# Binding a helix and its charged neighbors on 4-oxalocrotonate tautomerase

This site on 4-oxalocrotonate tautomerase posed a mixed chemical problem. A helix displayed aromatic and small aliphatic side chains beside loops bearing aspartates, so a binder had to cover nonpolar surface while leaving nearby charges paired or in water. The binder was a helical miniprotein of 70 residues. All structures and binding effects described here came from computational prediction, and none was measured.

Target sequence: MPMIKARYTRPQNTADPKLEVAALLSRLTAETLHKDPAVTAVLVESADPADWIIAGSSVAEQKVATFYVEVSITDHTNIKDETTEWVRRVYEEMNRLLGPVHEASYVLVHAVDGDAYGYGGQTQNQRWARKHV

Starting binder: SLSLEERVEELIEQIREHRRLFKLAQDKAKTPEQEKKVAELFKKMEKAWDDGNNIEKIEKVFKEYREFIN

Structure prediction before any mutation:
Amino acid sequence: MPMIKARYTRPQNTADPKLEVAALLSRLTAETLHKDPAVTAVLVESADPADWIIAGSSVAEQKVATFYVEVSITDHTNIKDETTEWVRRVYEEMNRLLGPVHEASYVLVHAVDGDAYGYGGQTQNQRWARKHV
Amino acid sequence: SLSLEERVEELIEQIREHRRLFKLAQDKAKTPEQEKKVAELFKKMEKAWDDGNNIEKIEKVFKEYREFIN
């Protein structure tokens, strides 16, 4: 079940789209990674564009948005085509929402050992095994 | 007969072994055809688990992984 951390540059002349970002990313994990939205968590953190440096200058100076989206998923639960599609769709749809974005806007997938994280006080492997017993 | 805890532990060992084999197979695959084969093995394992943890199917998929890696 995914944990998502979404950092992006705060829009300067419009409302901060926190809920829109969270909804977009939760929908994309369901559509591309086949994760259950009911247990998808999204931490949203907007940042000052003046504090975000790409290629030696701020994105505020460059007059672009950017983002860094991370997802943690259990290793062995997705194939390469699914994670490739997640990376592609997040970039496209964040660009649509925030755009234009710098090309160096990153999407990272943490494929984590199912014994090394979990939720509700159980590891992901424990949760899977108990559902399948 | 196995207790509930023993059945849970057996399933955890199966998912650990599948993860290990899947990673080795992904690392071995170099062509699109090989990547497709690895994706097929992944899907076969999911289906075997969904078919009531069908041990004969699970063991067959493990054997296919080992043959692909070897």

The binder's first helix lay along the target's Asn125 to Val133 and extended toward its loops, while the second helix met Trp128 and the region from His76 to Glu82. Every mutation was in the binder, and every residue numbered 75 or above belongs to the target. Each variant was compared with the incumbent, the best design up to that point.

## Around Trp128 and the acidic loops

The first variant changed tryptophan 49 to phenylalanine and asparagine 53 to serine. Trp49, in the second helix, had rested against Trp128, and Asn53, in a loop, had hydrogen bonded to the backbone of His132. Predicted affinity was essentially unchanged, and the starting design stayed. Both smaller side chains kept those interactions, which probably explained the tie.

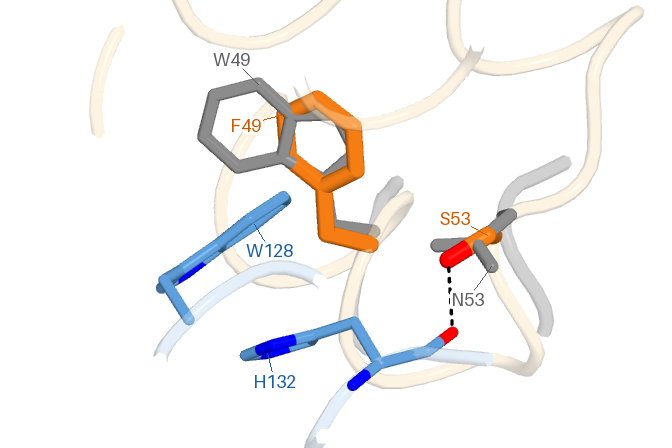
Tryptophan 49 to phenylalanine and asparagine 53 to serine near Trp128 and His132, with old side chains gray, new ones orange and target residues blue. Only one of the repeated predictions is pictured each time, with dashes for its possible hydrogen bonds; the text counts only contacts that most of the models share.

In the first helix, arginine 7 to lysine was paired with arginine 19 to asparagine. Arg7 had touched Val133, while Arg19 had lain against His76 and formed a salt bridge with Asp113. Predicted binding held level, so neither was kept. Lys7 only grazed Val133, and Asn19 retained His76 without the salt bridge, suggesting that this charge pair was dispensable.

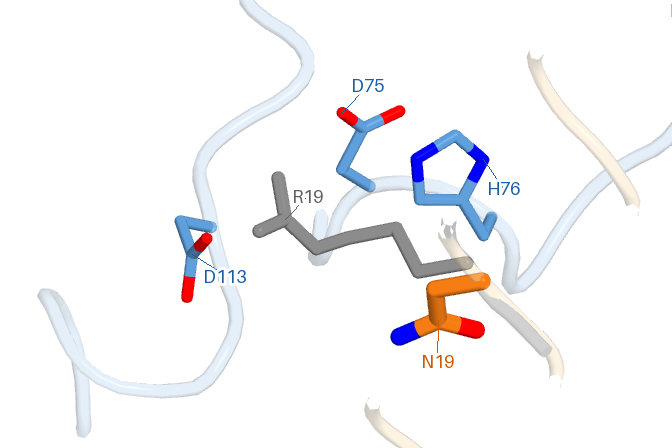
Arginine 19 to asparagine, beside the target's Asp75, His76 and Asp113.

Next came isoleucine 15 to leucine and arginine 16 to lysine, midway along that helix. Ile15 had contacted Trp128, and Arg16 had paired with Asp115. Modelled affinity hardly moved, and the incumbent remained. Leu15 and Lys16 kept the same partners, as might be expected when nonpolar character and positive charge are conserved.

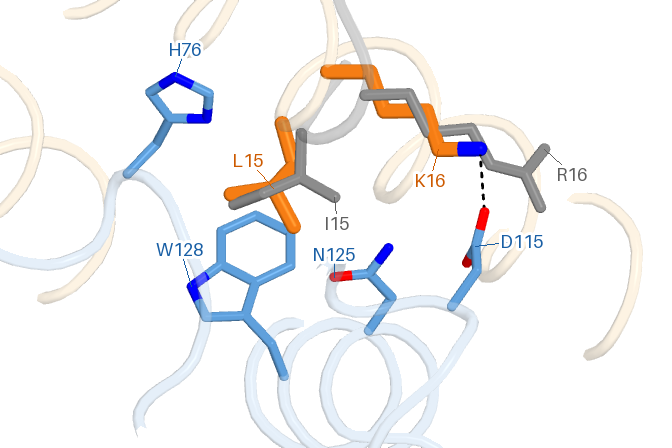
Isoleucine 15 to leucine and arginine 16 to lysine, with the target's His76, Asp115, Asn125 and Trp128.

Arginine 7 to threonine and arginine 16 to tyrosine replaced a contact with Val133 and the salt bridge to Asp115. The pair was predicted to weaken binding greatly and was discarded. The binder could no longer be placed reliably. Setting a bulky, neutral ring opposite Asp115 may have been costly, but so may threonine, whose branching near the backbone suits helices poorly.

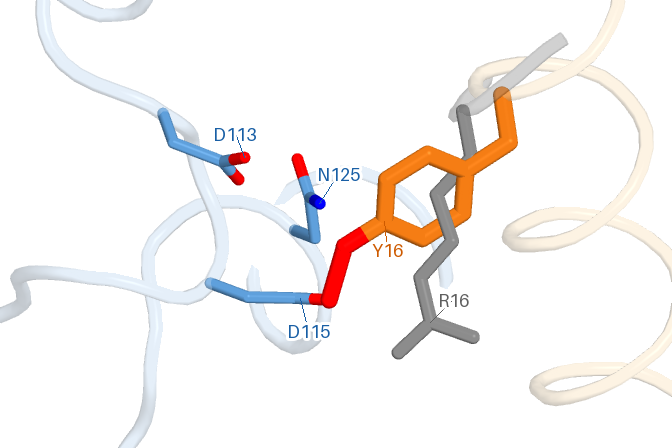
Arginine 16 to tyrosine, near the target's Asp113, Asp115 and Asn125.

Leucine 11 to methionine came with tryptophan 49 to methionine. Leu11 had sat among Trp128, Ala129, His132 and Val133, and Trp49 against Trp128. Predicted affinity stayed about the same, leaving the incumbent in place. Both methionines reached Trp128, and Met11 also kept Ala129. The binder's Leu4 and Asn53 lost their contacts, but its Asp50 gained a hydrogen bond to His132, perhaps in compensation.

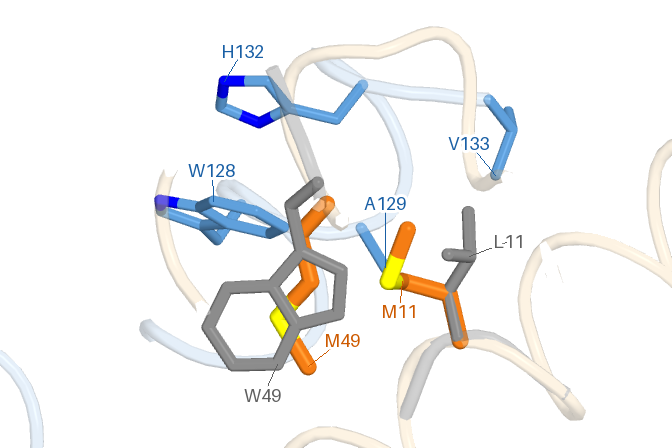
Leucine 11 to methionine and tryptophan 49 to methionine, with the target's Trp128, Ala129, His132 and Val133.

Another variant combined leucine 4 to valine, arginine 19 to lysine and phenylalanine 22 to serine. Leu4 had touched Val133; Arg19, His76 and Asp113; and Phe22, His76 and Ile79. Binding was predicted to be much as before, and none was retained. Val4 scarcely reached Val133 and Ser22 had no lasting partner, but Lys19 kept His76 and bridged both Asp75 and Asp113, while Lys23 also paired with Asp75. New salt bridges may have offset lost nonpolar contact.

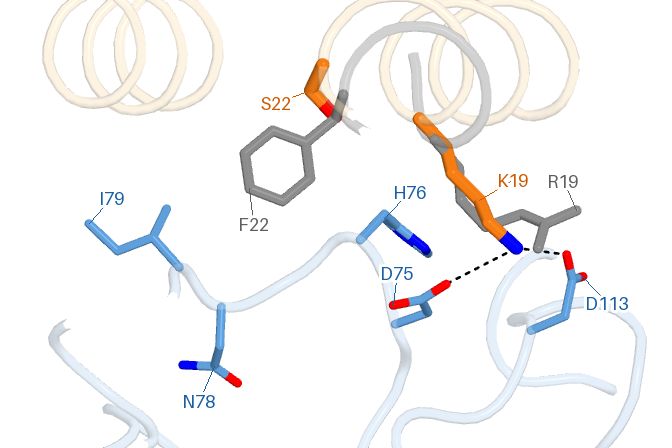
Arginine 19 to lysine and phenylalanine 22 to serine, near the target's Asp75, His76, Ile79 and Asp113.

## Along the target's C-terminal helix

Valine 8 to isoleucine and isoleucine 12 to leucine altered adjacent turns of the first helix. Val8 had met Arg130 and Val133, and Ile12 had met Asn125, Gln126 and Ala129. Predicted affinity rose, and this variant became the incumbent. Ile8 kept the same partners, while Leu12 kept Asn125 and Ala129 but left Gln126. The contacts alone did not explain the gain; a closer fit or leucine's greater preference for helices could have contributed.

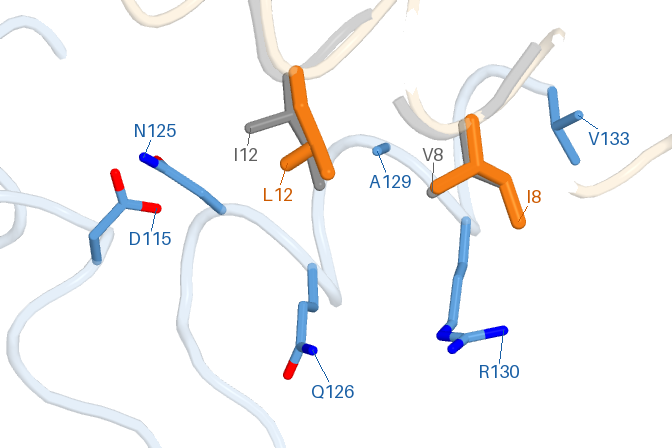
Valine 8 to isoleucine and isoleucine 12 to leucine, facing the target's Asn125, Gln126, Ala129, Arg130 and Val133.

On that background, leucine 4 to valine was combined with leucine 11 to phenylalanine. Both leucines had touched Val133, and Leu11 also Trp128, Ala129 and His132. Predicted affinity fell steeply, and the variant was dropped. No trustworthy arrangement of the complex emerged. Since Val4 had been tolerated earlier, the likelier cause was a rigid ring too large for the space around position 11.

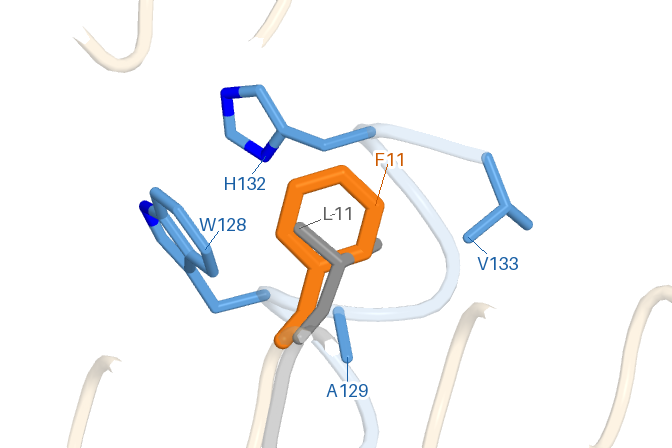
Leucine 11 to phenylalanine, among the target's Trp128, Ala129, His132 and Val133.

Leucine 12 to isoleucine, at the contact with Asn125 and Ala129, accompanied tryptophan 49 to tyrosine, at the contact with Trp128. Together they were predicted to diminish binding and were not kept. Ile12 regained Gln126, and Tyr49 still met Trp128, so no lost partner accounted for the decline. It was consistent with a preference for Leu12, although tyrosine could equally have been responsible.

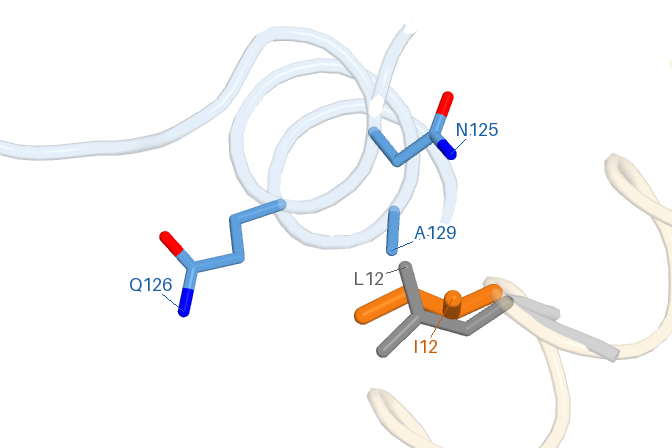
Leucine 12 to isoleucine, beside the target's Asn125, Gln126 and Ala129.

Tryptophan 49 to phenylalanine was then tried with valine 61 to threonine. Trp49 had leaned on Trp128, whereas Val61, in the third helix, had no consistent target partner. This variant was predicted to weaken binding and was set aside. Phe49 kept Trp128, but Ile15 lost Asn125 and Arg19 lost a salt bridge to Asp75, both present in the incumbent. Because Phe49 had been tolerated before, polar Thr61 may have disturbed the binder's own helix packing, though the background also differed.

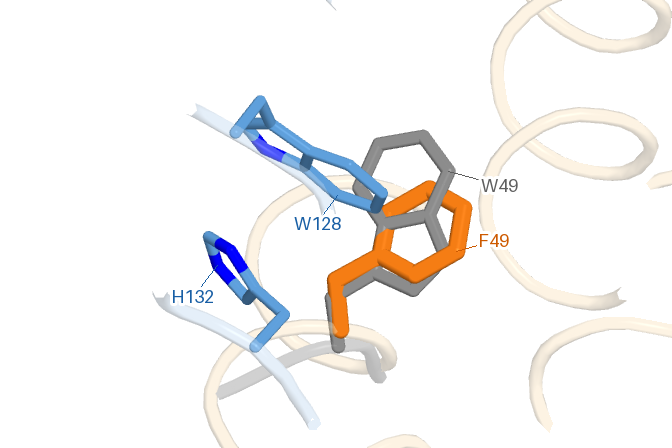
Tryptophan 49 to phenylalanine, near the target's Trp128 and His132.

Isoleucine 8 to phenylalanine and leucine 12 to asparagine followed. Ile8 had covered Arg130 and Val133, and Leu12 had covered Asn125 and Ala129. Computed affinity fell sharply, so the incumbent stood. The binder's position was too uncertain to assign contacts. Crowding by the ring, or an amide facing the methyl group of Ala129, could have spoiled the fit.

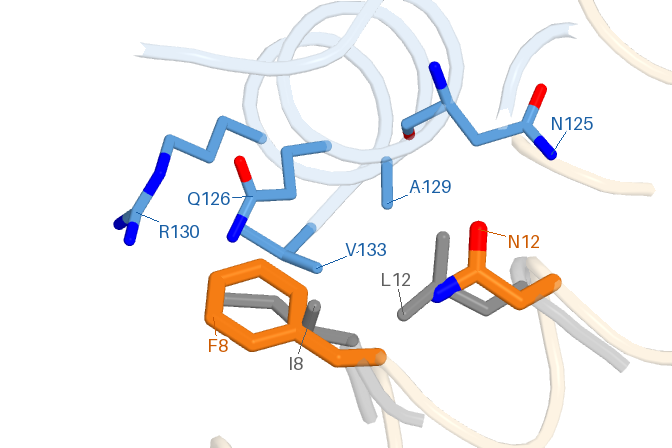
Isoleucine 8 to phenylalanine and leucine 12 to asparagine, with the target's Asn125, Ala129, Arg130 and Val133.

Leucine 11 to isoleucine was paired with glutamate 35 to lysine. Leu11 still sat among Trp128, Ala129, His132 and Val133, while Glu35, in the second helix, by then only brushed Lys80. Predicted affinity fell, and neither mutation was adopted. Ile11 lost Trp128 and His132, and Lys35 found no stable partner. Moving the branch toward the backbone probably shortened position 11's reach, although repulsion between Lys35 and Lys80 was also possible.

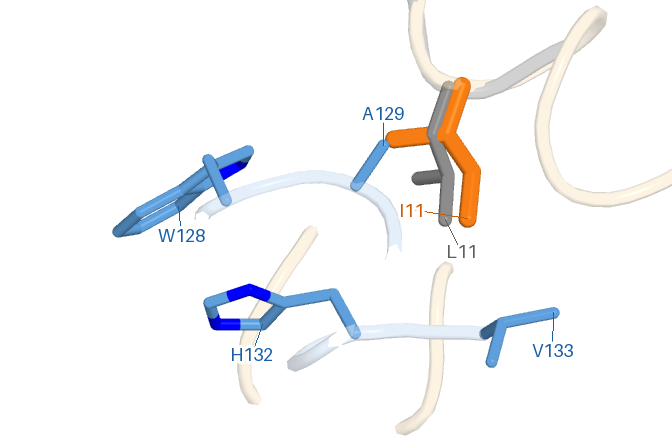
Leucine 11 to isoleucine, with the target's Trp128, Ala129, His132 and Val133.

## The flanks near Lys80 and Val133

One variant joined arginine 7 to lysine, glutamine 26 to glutamate and asparagine 53 to serine. Arg7 had contacted Val133, Gln26 in the first helix had no regular partner, and Asn53 had bonded to the His132 backbone. The set was predicted to strengthen binding and was carried forward. Lys7, Glu26 and Ser53 made only glancing contact with Val133, Lys80 and His132, respectively. Attraction between Glu26 and Lys80 was conceivable, but the contacts offered no clear explanation.

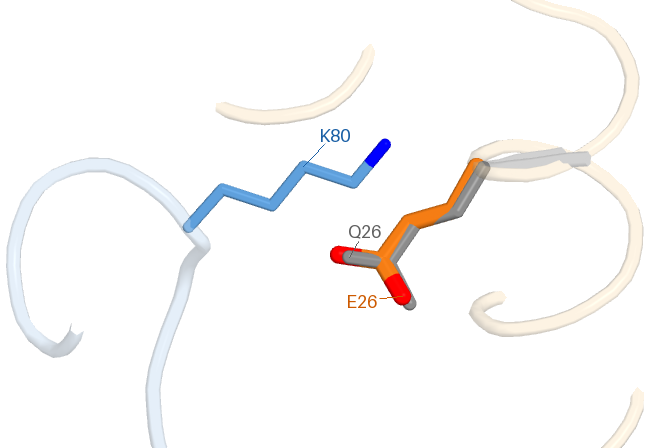
Glutamine 26 to glutamate, near the target's Lys80.

Glutamate 26 to glutamine then came with glutamate 40 to lysine. Glu26 had skimmed Lys80, and Glu40, in the second helix, had not engaged the target. Predicted binding was about equal, so both glutamates stayed. Neither new residue held a contact, and Lys23 lost its salt bridge to Asp75. The tie argued against crediting Glu26 alone for the preceding gain.

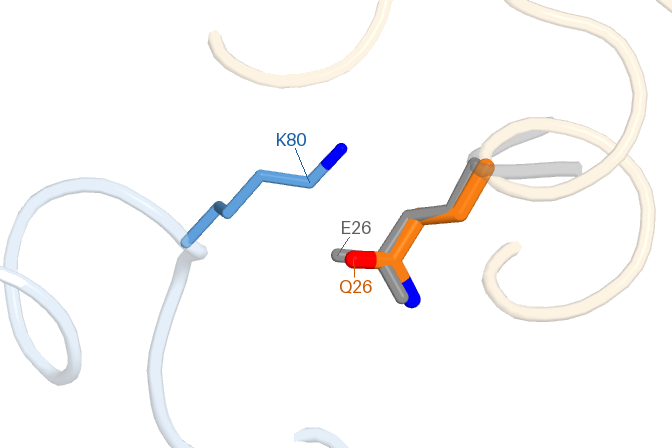
Glutamate 26 to glutamine, near the target's Lys80.

Histidine 18 to phenylalanine and lysine 43 to tyrosine changed the first and second helices. Neither old residue had a persistent contact in the incumbent, although Lys43 had paired with Glu82 at the start. The mutations were predicted to boost binding, and both entered the incumbent. Phe18 settled against His76, which Phe42 released, while Tyr43 lay on Ile79 and hydrogen bonded to Glu82. Both rings plausibly covered more surface, with tyrosine's hydroxyl also suiting the carboxylate, but their contributions were not separated.

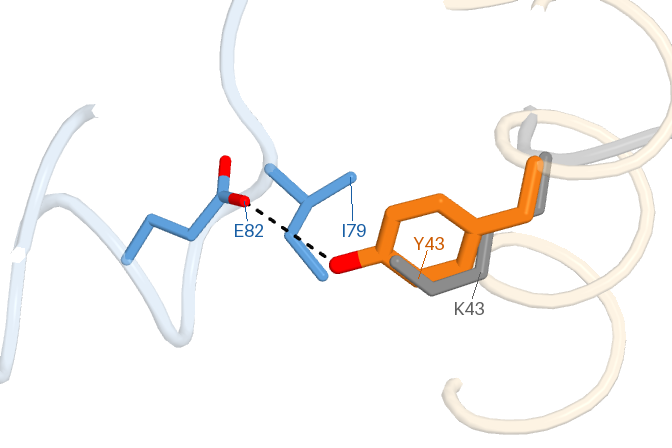
Lysine 43 to tyrosine, beside the target's Ile79 and Glu82.

Leucine 4 to alanine was combined with leucine 11 to proline. Leu4 had rested on Val133, and Leu11 on Trp128, Ala129, His132 and Val133. This variant was predicted to diminish binding severely and was rejected. Ala4 lost its contact, and Pro11 kept only Ala129 and His132. Proline lacks the backbone amide hydrogen that a helix uses, so distortion probably compounded the loss of nonpolar contact at both positions.

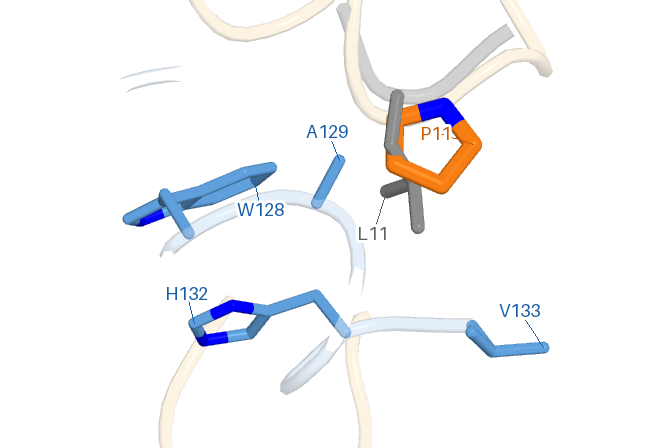
Leucine 11 to proline, among the target's Trp128, Ala129, His132 and Val133.

## The interface as a whole

The best design was the incumbent that acquired Phe18 and Tyr43, on top of Lys7, Ile8, Leu12, Glu26 and Ser53. Its modelled interface was confident, and it was predicted to bind far more strongly than the starting design.

Final binder: SLSLEEKIEELLEQIREFRRLFKLAEDKAKTPEQEKKVAELFYKMEKAWDDGSNIEKIEKVFKEYREFIN

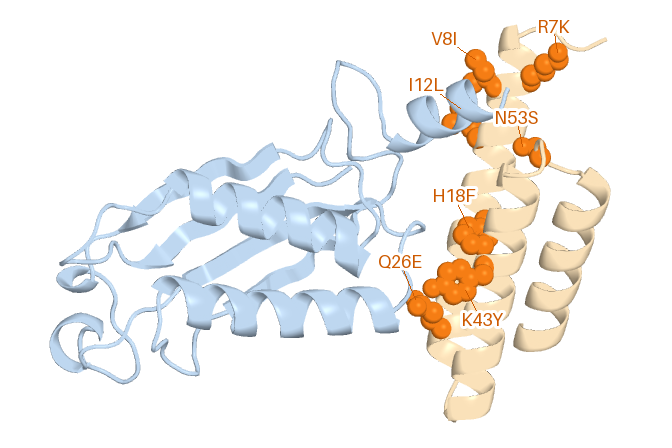
The final complex, with the target pale blue, the binder pale orange and side chains that differ from the start as orange spheres.

Against the target's C-terminal helix, the predictions favored an aliphatic face built from the binder's Leu4, Leu11, Leu12 and Ile15. Position 11 appeared to need a nonpolar side chain that reached Trp128 without crowding, as leucine and methionine did. Ile8 and Leu12 were favored as a pair, although Ile8 was not among the final contacts. Tryptophan remained the safest choice at 49, where replacements appeared only in level or poorer variants.

At the target's loops, the favored design set Arg16 against Asp115, Arg19 against Asp75 and Asp113, and Lys23 against Asp75. Lysine also served at 16, and the charge at 19 seemed optional. Aromatic Phe18, Phe22, Phe42 and Tyr43 covered His76 through Ile79, with a hydroxyl offered to Glu82.

The predictions disfavored variants carrying phenylalanine, isoleucine or proline at 11, Phe8 with Asn12, Thr7 with Tyr16, Ile12 with Tyr49, or Phe49 with Thr61. Because every variant combined mutations, these warnings applied most securely to the combinations tried.